The target is a DUF2442 domain-containing protein from Halodesulfovibrio: MEQVHQQKAAKMPPFTKYTYSREGIDCVLFFDEKRKWRITINGITPDAKFKKPDTCLEELVANEVMTAWGVGSEILALVPIELDLWERHKA

The starting binder is a nanobody of 126 residues: QVQLVESGGGLVQPGGSLRLSCAASGSLRDILVVGWYRQAPGKQRELVAHITINGKTDYADSVKGRFTISRDNAKNTVYLQMNSLKPEDTAVYYCNELRPYFSGGSYYLGENDGSWGQGTQVTVSS

This is the structural model for those sequences.
């Protein structure tokens, strides 16, 4: 049995940006120039990058990894991790 | 405007269990934080538990390990499962939203003073 690793250019997703805003909470989840998903919360953008927007939310927000960049746990608890709750934007 | 209505209270013996319901008239997705409070006669209302839109929970020390707050978006309901009930848990229980606000570079949770329901009575007595 042959195992073949193929490298392909990342496909453009149908939506390249999601936003969520409430008083005191400003979030932008976006597909960057290197075709990776990143998030900005209240002006803080971790250098962590992800292949999928759902994974970005799960790791940085739900699992609170973003506290390593100074976003408090109390803020992260108020950011929805379900993408359906975000406003979506085309490129 | 989403309204929250309490139900599920009753009379129970010490060591018993009850599940309270906090039913939303609309979508829970519009409510960032839901809290359960209680008020015993002659005492101030106190926050017992809360749950955020992210599903994170927090509890008063007096109920940790005995009470569990949960959120069911399909039923637009927040629950408070109360186990190992004690006479000191006797109170009228209320649910309400907590409103986050920004102050001094930090986020805080405030009460929604204008939106209290009638509550549901829980009585723990032999």
């Amino acid at each position: 049995m042959e195992q073949v690793h193929q490298q392909k250019a990342a496909k453009m997703p149908p939506f390249t940006k999601y936003t969520y805003s409430r008083e005191g909470i400003d979030c932008v989840l976006f597909f960057d120039e290197k075709r990776k998903w990143r998030i900005t919360i209240n002006g803080i953008t971790p250098d962590a990058k992800f292949k999928k927007p759902d994974t970005c939310l799960e790791e940085l927000v739900a699992n609170e990894v973003m506290t390593a960049w100074g976003v408090g746990s109390e803020i992260l608890a108020l950011v929805p991790i379900e993408l359906d709750l975000w406003e979506r934007h085309k490129a | 405007q989403v309204q929250l209505v309490e139900s599920g209270g009753g009379l129970v013996q010490p060591g018993g269990s009850l599940r309270l319901s906090c039913a939303a008239s609309g979508s829970l997705r519009d409510i960032l934080v839901v809290g359960w409070y209680r008020q015993a006669p002659g005492k101030q209302r106190e926050l017992v538990a809360h749950i955020t839109i992210n599903g994170k929970t927090d509890y008063a020390d007096s109920v940790k390990g005995r009470f569990t707050i949960s959120r069911d978006n399909a039923k637009n309901t927040v629950y408070l499962q109360m186990n190992s009930l004690k006479p000191e848990d006797t109170a009228v229980y209320y649910c309400n939203e907590l409103r986050p606000y920004f102050s001094g570079g930090s986020y805080y949770l405030g009460e929604n003073d204008g939106s209290w329901g009638q509550g549901t009575q829980v009585t723990v007595s032999s």

The site of interest includes target strand residues Y20, R22 and I25, the loop at E23 and G24, and helical residues E74 to L78, which run into a loop from V79 to E82. V61, A62, E64, D84 and L85 also belong to this partly hydrophobic, partly charged surface. Each chain is numbered sequentially, without an antibody numbering scheme. All structures and outcomes here come from a computer model that scores predicted interfaces, and none is measured.

The starting design is the current lead, and the model cannot place it reliably, so its residues have no known contacts. What happens with R29→Y in CDR1, I53→L and K56→L in CDR2, and Y107→Q in CDR3? The variant is inferior by the score. It too lacks a dependable position, leaving no contacts to explain the result.

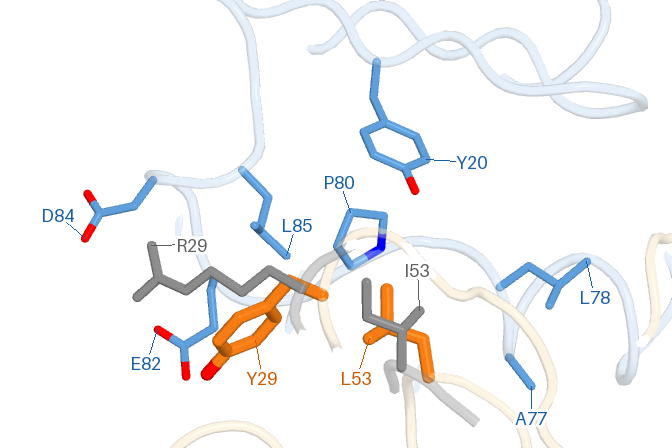
I53→L and R29→Y near target Y20, L78, P80 and L85, with old side chains gray, new ones orange and target residues blue. The close-ups each come from a single predicted structure, whose polar contacts are dashed; only those that persist from model to model count as bonds in the text.

How does the starting design respond to L32→F in CDR1 and P100→R in CDR3, again with no established contacts? By the score, this pair is inferior. Both side chains grow, but the placement remains too uncertain to say whether size matters.

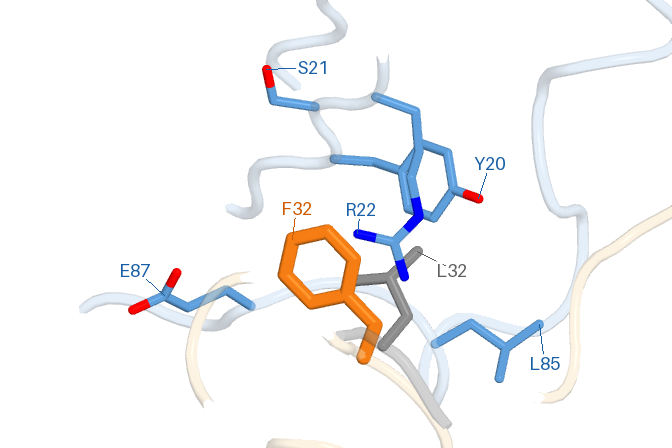
L32→F near target Y20, R22 and L85, with the old binder overlaid on the new pose.

What if two still unplaced residues shrink, through R29→V and T52→G? The score rates the result inferior. No reliable binding mode emerges to suggest why, and the starting design remains the current lead.

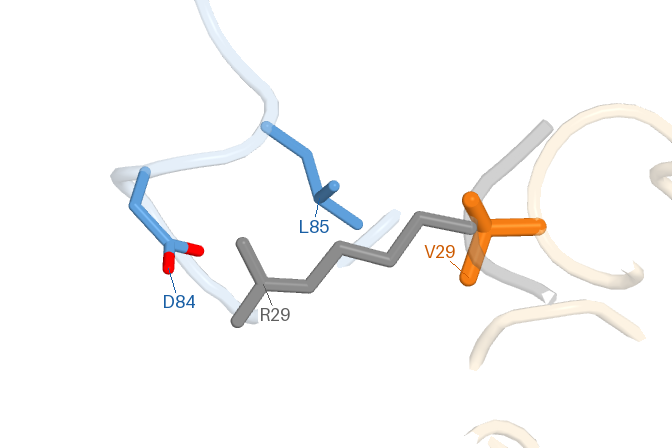
R29→V beside target D84 and L85.

The next step replaces two CDR3 tyrosines, neither with a known partner. What do Y101→R and Y107→I bring? This design is far superior by the score, and both substitutions are carried forward in the current lead. The nanobody now has a defined position, with binder I107 against target E74 and binder R101 making no lasting contact. Compact isoleucine may fit where tyrosine does not, though the effects of the two substitutions cannot be separated.

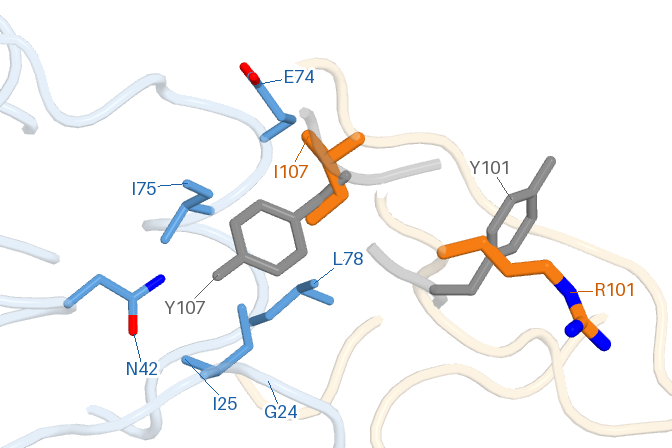
Y107→I and Y101→R with target G24, I25, E74, I75 and L78.

In this lead, binder L32 lies against target Y20, R22 and E23, and binder I53 nestles among target Y20, L78, P80 and L85. In CDR3, F102 touches target G24 and I107 touches target E74. How do L32→M, I53→L, F102→H and I107→V fare? They are far inferior by the score, and the defined position is lost. The changes are fairly conservative, so exact shape may matter, but no one of them can be blamed.

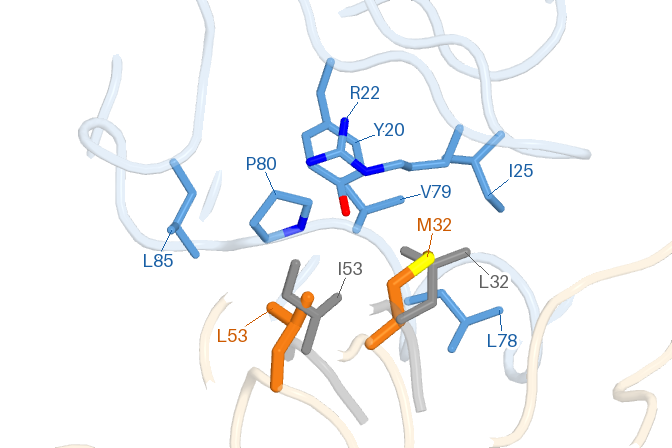
I53→L and L32→M among target Y20, R22, L78, P80 and L85.

Binder N54 hydrogen-bonds to the backbone of target L76 and rests on target A77 and I81, while binder I107 meets target E74. What follows from N54→S with I107→T? The score finds the variant far inferior, and the model can no longer place it. Serine may be too short to reach the backbone, and threonine makes position 107 less hydrophobic.

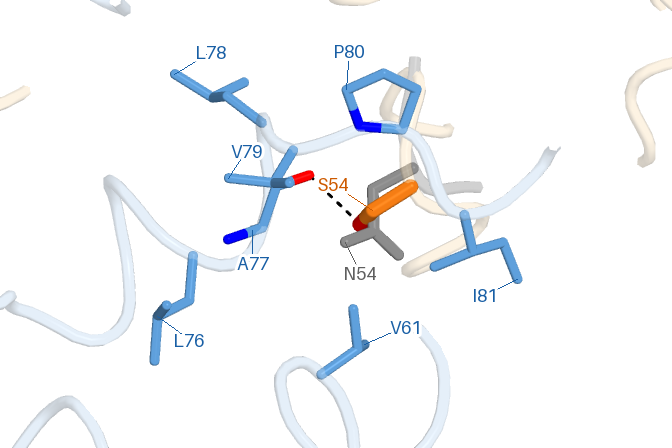
N54→S beside target L76, A77, V79 and I81.

Binder T52 hydrogen-bonds to the backbone of target A77 and sits against target A77 and L78, whereas binder R99 only grazes target E23. What is the effect of T52→I and R99→H? A far inferior design results, by the score, with no trustworthy placement. Isoleucine keeps threonine's branching but lacks its hydroxyl, so a lost hydrogen bond is a plausible cause, although R99→H may contribute.

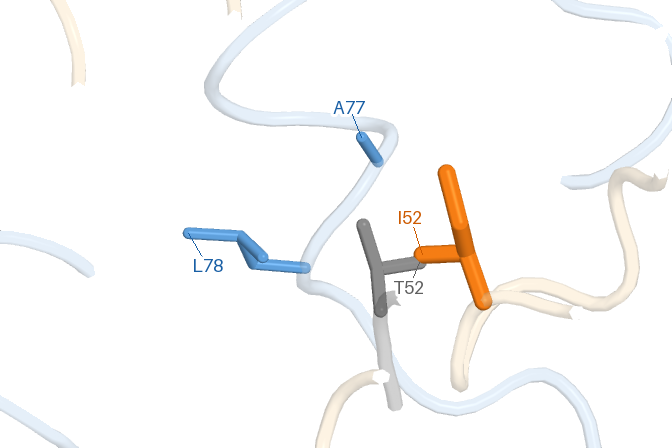
T52→I next to target A77 and L78.

What about L32→A, I53→K, P100→V and F102→Y? Binder L32 covers target Y20, R22 and E23, and binder I53 occupies the hydrophobic patch around target L78. The binder's P100 contacts target E23 and L78, and its F102 contacts target G24. The combination is far inferior by the score, and its position is unresolved. One likely burden is the lysine, whose charge is costly to bury among nonpolar side chains.

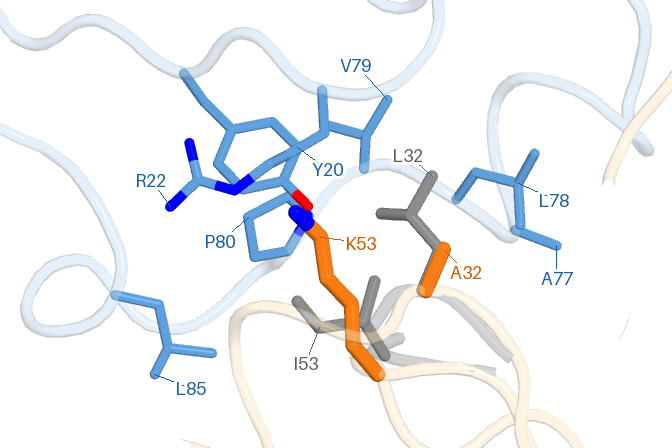
I53→K and L32→A near target Y20, R22, L78 and P80, with the variant overlaid on the earlier pose.

How does the lead take T52→L, I53→E, P100→L and F102→I? The old CDR2 pair holds target A77 and the hydrophobic patch, while the CDR3 pair touches target E23, G24 and L78. The score judges this step far inferior, and no stable arrangement is found. Losing the hydroxyl at 52 and putting a negative charge into the patch could each hurt.

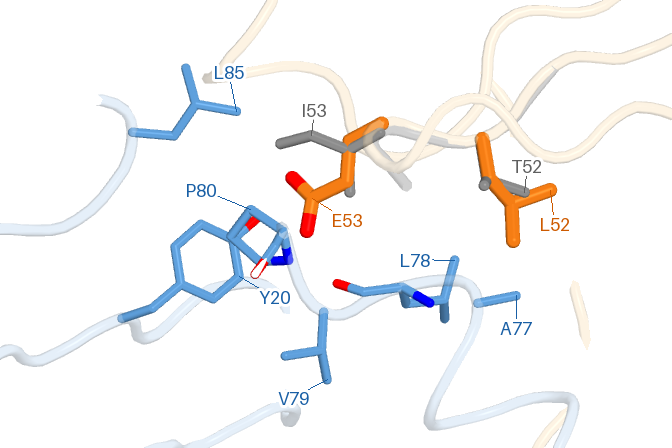
I53→E and T52→L near target A77, L78, P80 and L85, with the variant superimposed on the earlier pose.

Binder D30 forms a salt bridge with target R22. In CDR3, R99 brushes target E23, P100 leans on target E23 and L78, and I107 meets target E74. Where do D30→W, R99→N, P100→N and I107→R leave the design? It ends up far inferior by the score, without a credible placement. Bulky tryptophan or charged arginine might fit poorly, but four simultaneous changes obscure the cause.

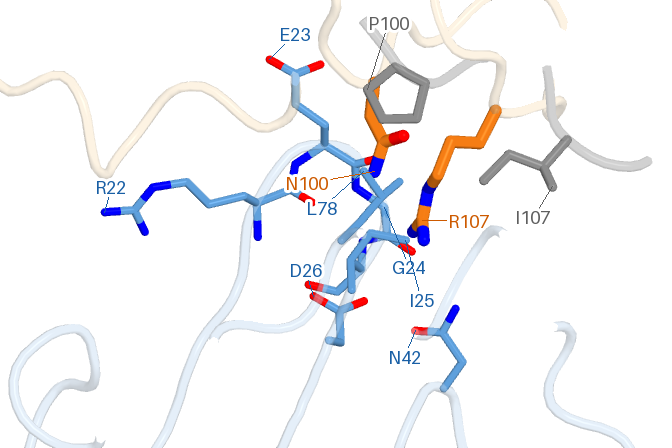
I107→R and P100→N near target E23, G24, I25 and L78, with the variant set on the earlier pose.

What comes of D30→G, L32→Y, I53→Y and R99→K? Binder D30 and L32 both engage target R22, binder I53 fills the hydrophobic patch, and binder R99 skims target E23. By the score the variant is far inferior, and the model cannot settle on its position. Two aromatic rings may crowd a surface that accommodates leucine and isoleucine.

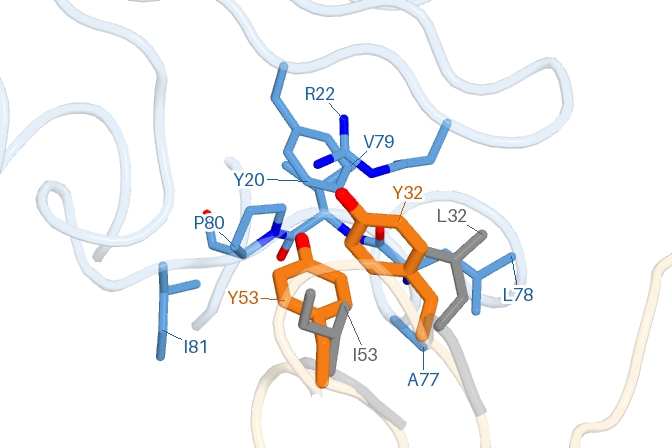
I53→Y and L32→Y near target Y20, R22, L78 and P80, with the variant placed on the earlier pose.

Binder L32 still touches target Y20, R22 and E23, and binder G55 has no regular partner. The binder's P100 rests on target E23 and L78, and its F102 on target G24. How do L32→Q, G55→R, P100→S and F102→T compare? The score rates them far superior, and all four enter the current lead.

Binder Q32 lies against target R22, and binder R55 makes a salt bridge with target E82. Target E23 gains several binder partners: S100 hydrogen-bonds to its backbone, T102 bonds to it through both backbone and side chain, and R101 forms a salt bridge. The backbone of binder D30 bonds to target R22, and binder I107 moves from target E74 to G24. Polar side chains probably suit this charged loop better than nonpolar ones, though the credit belongs to the group.

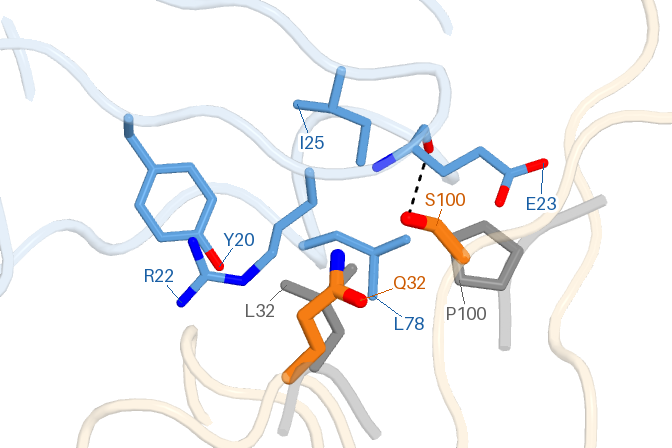
L32→Q and P100→S with target Y20, R22, E23, I25 and L78.

Binder D30 now has that backbone bond to target R22, and binder I53 remains in the hydrophobic patch. Binder N54 bonds to the backbones of target L76 and V79, and binder L109 touches target L78. What do D30→A, I53→W, N54→F and L109→M do? They prove far inferior by the score, and the placement becomes unreliable. Adjacent large rings may not fit, and phenylalanine cannot reproduce asparagine's hydrogen bonds.

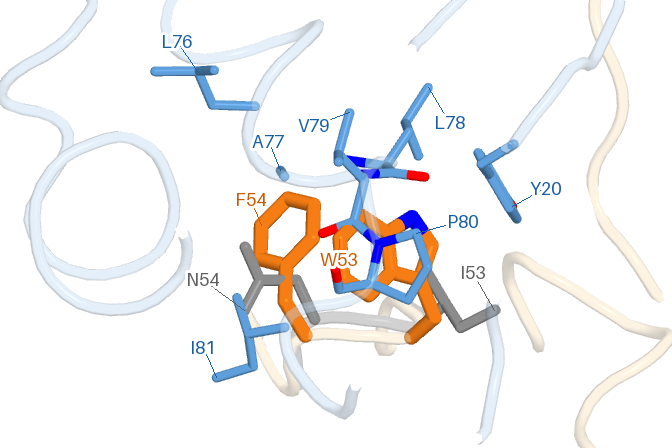
I53→W and N54→F along target L76 to I81, with the variant overlaid on the earlier pose.

With binder I53 against target Y20, L78, P80 and L85, and binder R101 paired with target E23, what do I53→M and R101→V change? The result is far inferior by the score. Binder M53 bonds backbone to backbone with target A77 and touches target L78, V79 and P80, but misses Y20 and L85. Binder V101 has no steady partner, and binder S100 loses its bond to target E23. Binder R29 and Q32 gain contacts while T52 and K56 lose some. The weaker hold on the loop and the altered fit in the patch probably outweigh the gains.

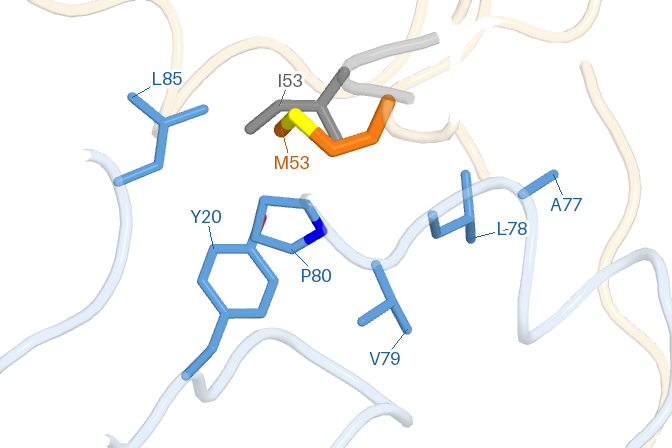
I53→M among target Y20, A77, L78, V79, P80 and L85.

Binder R29 hydrogen-bonds to the backbone of target D84 and lies on target L85, while binder R55 pairs with target E82. How does the design do with R29→G and R55→S? The score marks it far inferior, and it has no dependable position. Removing two positive charges beside an acidic stretch is a likely reason.

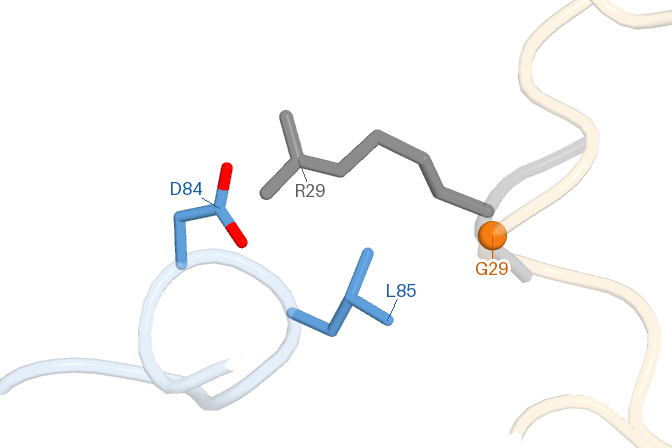
R29→G beside target D84 and L85, with the variant superimposed on the earlier pose.

Binder D30 bonds through its backbone to target R22, and binder V33 makes only glancing contact with target L78. What is the outcome of D30→H and V33→A? This pair is superior by the score and joins the current lead. Binder H30 rests on target L85, binder A33 has no persistent contact, and binder I107 now also reaches target I25. The added packing may help, as may shedding a negative charge near target D84.

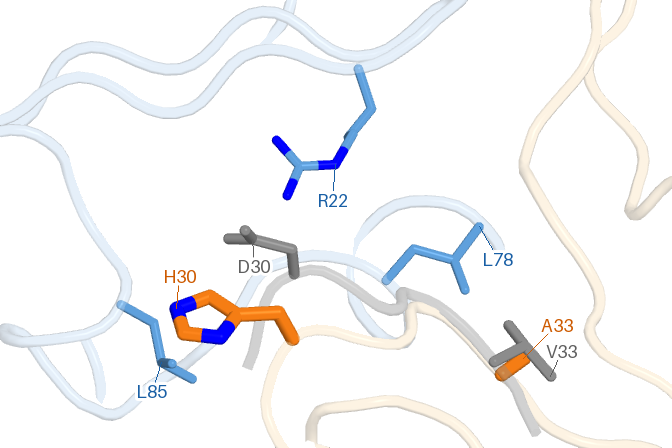
D30→H and V33→A with target R22, L78 and L85.

Binder N54 bonds to the backbones of target L76 and V79 and touches target A77 and I81. Binder K56 bonds to the backbone of target A62, pairs with target E64 and rests on target A77. What happens with N54→L and K56→Y? By the score, the variant is far inferior. The nanobody shifts, neither new residue keeps a steady contact, and binder I107 leaves target I25. The lost polar bonds probably helped fix CDR2 in place.

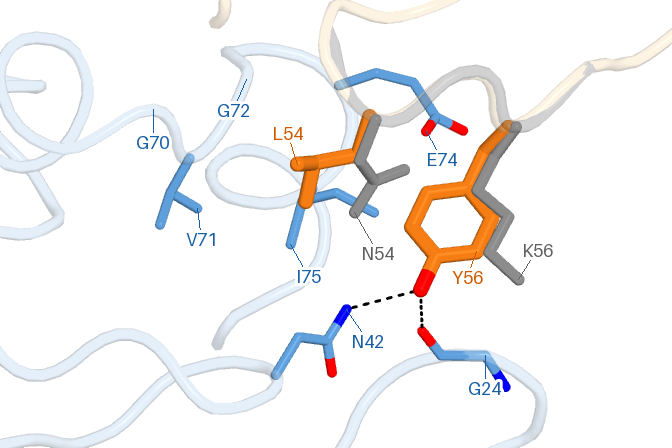
N54→L and K56→Y near target G24, E74 and I75, with the old binder overlaid on the new pose.

The best design overall carries D30→H, L32→Q, V33→A, G55→R, P100→S, Y101→R, F102→T and Y107→I. It is far superior to the start by the score, and its interface is predicted with confidence.

Its sequence is: QVQLVESGGGLVQPGGSLRLSCAASGSLRHIQAVGWYRQAPGKQRELVAHITINRKTDYADSVKGRFTISRDNAKNTVYLQMNSLKPEDTAVYYCNELRSRTSGGSIYLGENDGSWGQGTQVTVSS

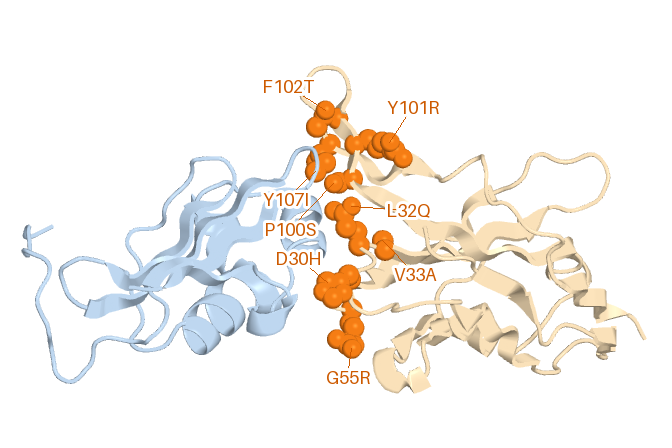
The whole final complex, with the target pale blue, the binder pale orange and side chains that differ from the start shown as orange spheres.

The predictions favor a hydrophobic center ringed by polar contacts, though every step changes several residues, so single positions are judged by inference. At the center, binder I53 sits on target L78, P80 and L85, with binder L109 also on target L78. Binder I107 covers target G24, I25 and I75. The binder's T52 and N54 supply compact hydrogen-bonding side chains for the target backbone at L76, A77 and V79.

Around the edge, the predictions favor positive binder residues facing target acids: R29 with D84, R55 with E82, and K56 with E64. Small hydroxyl-bearing residues at binder 100 and 102 suit target E23. Binder Q32 lies on target R22, and binder H30 on target L85. Binder R101 seems worth keeping, although its salt bridge is not among the final contacts.

The modelled results argue against charged or aromatic residues at binder 53, where even leucine and methionine appear only in inferior variants. They also disfavor nonpolar replacements at 52 and 54, polar ones at 107, and removing the positive charges that face the target's acidic rim.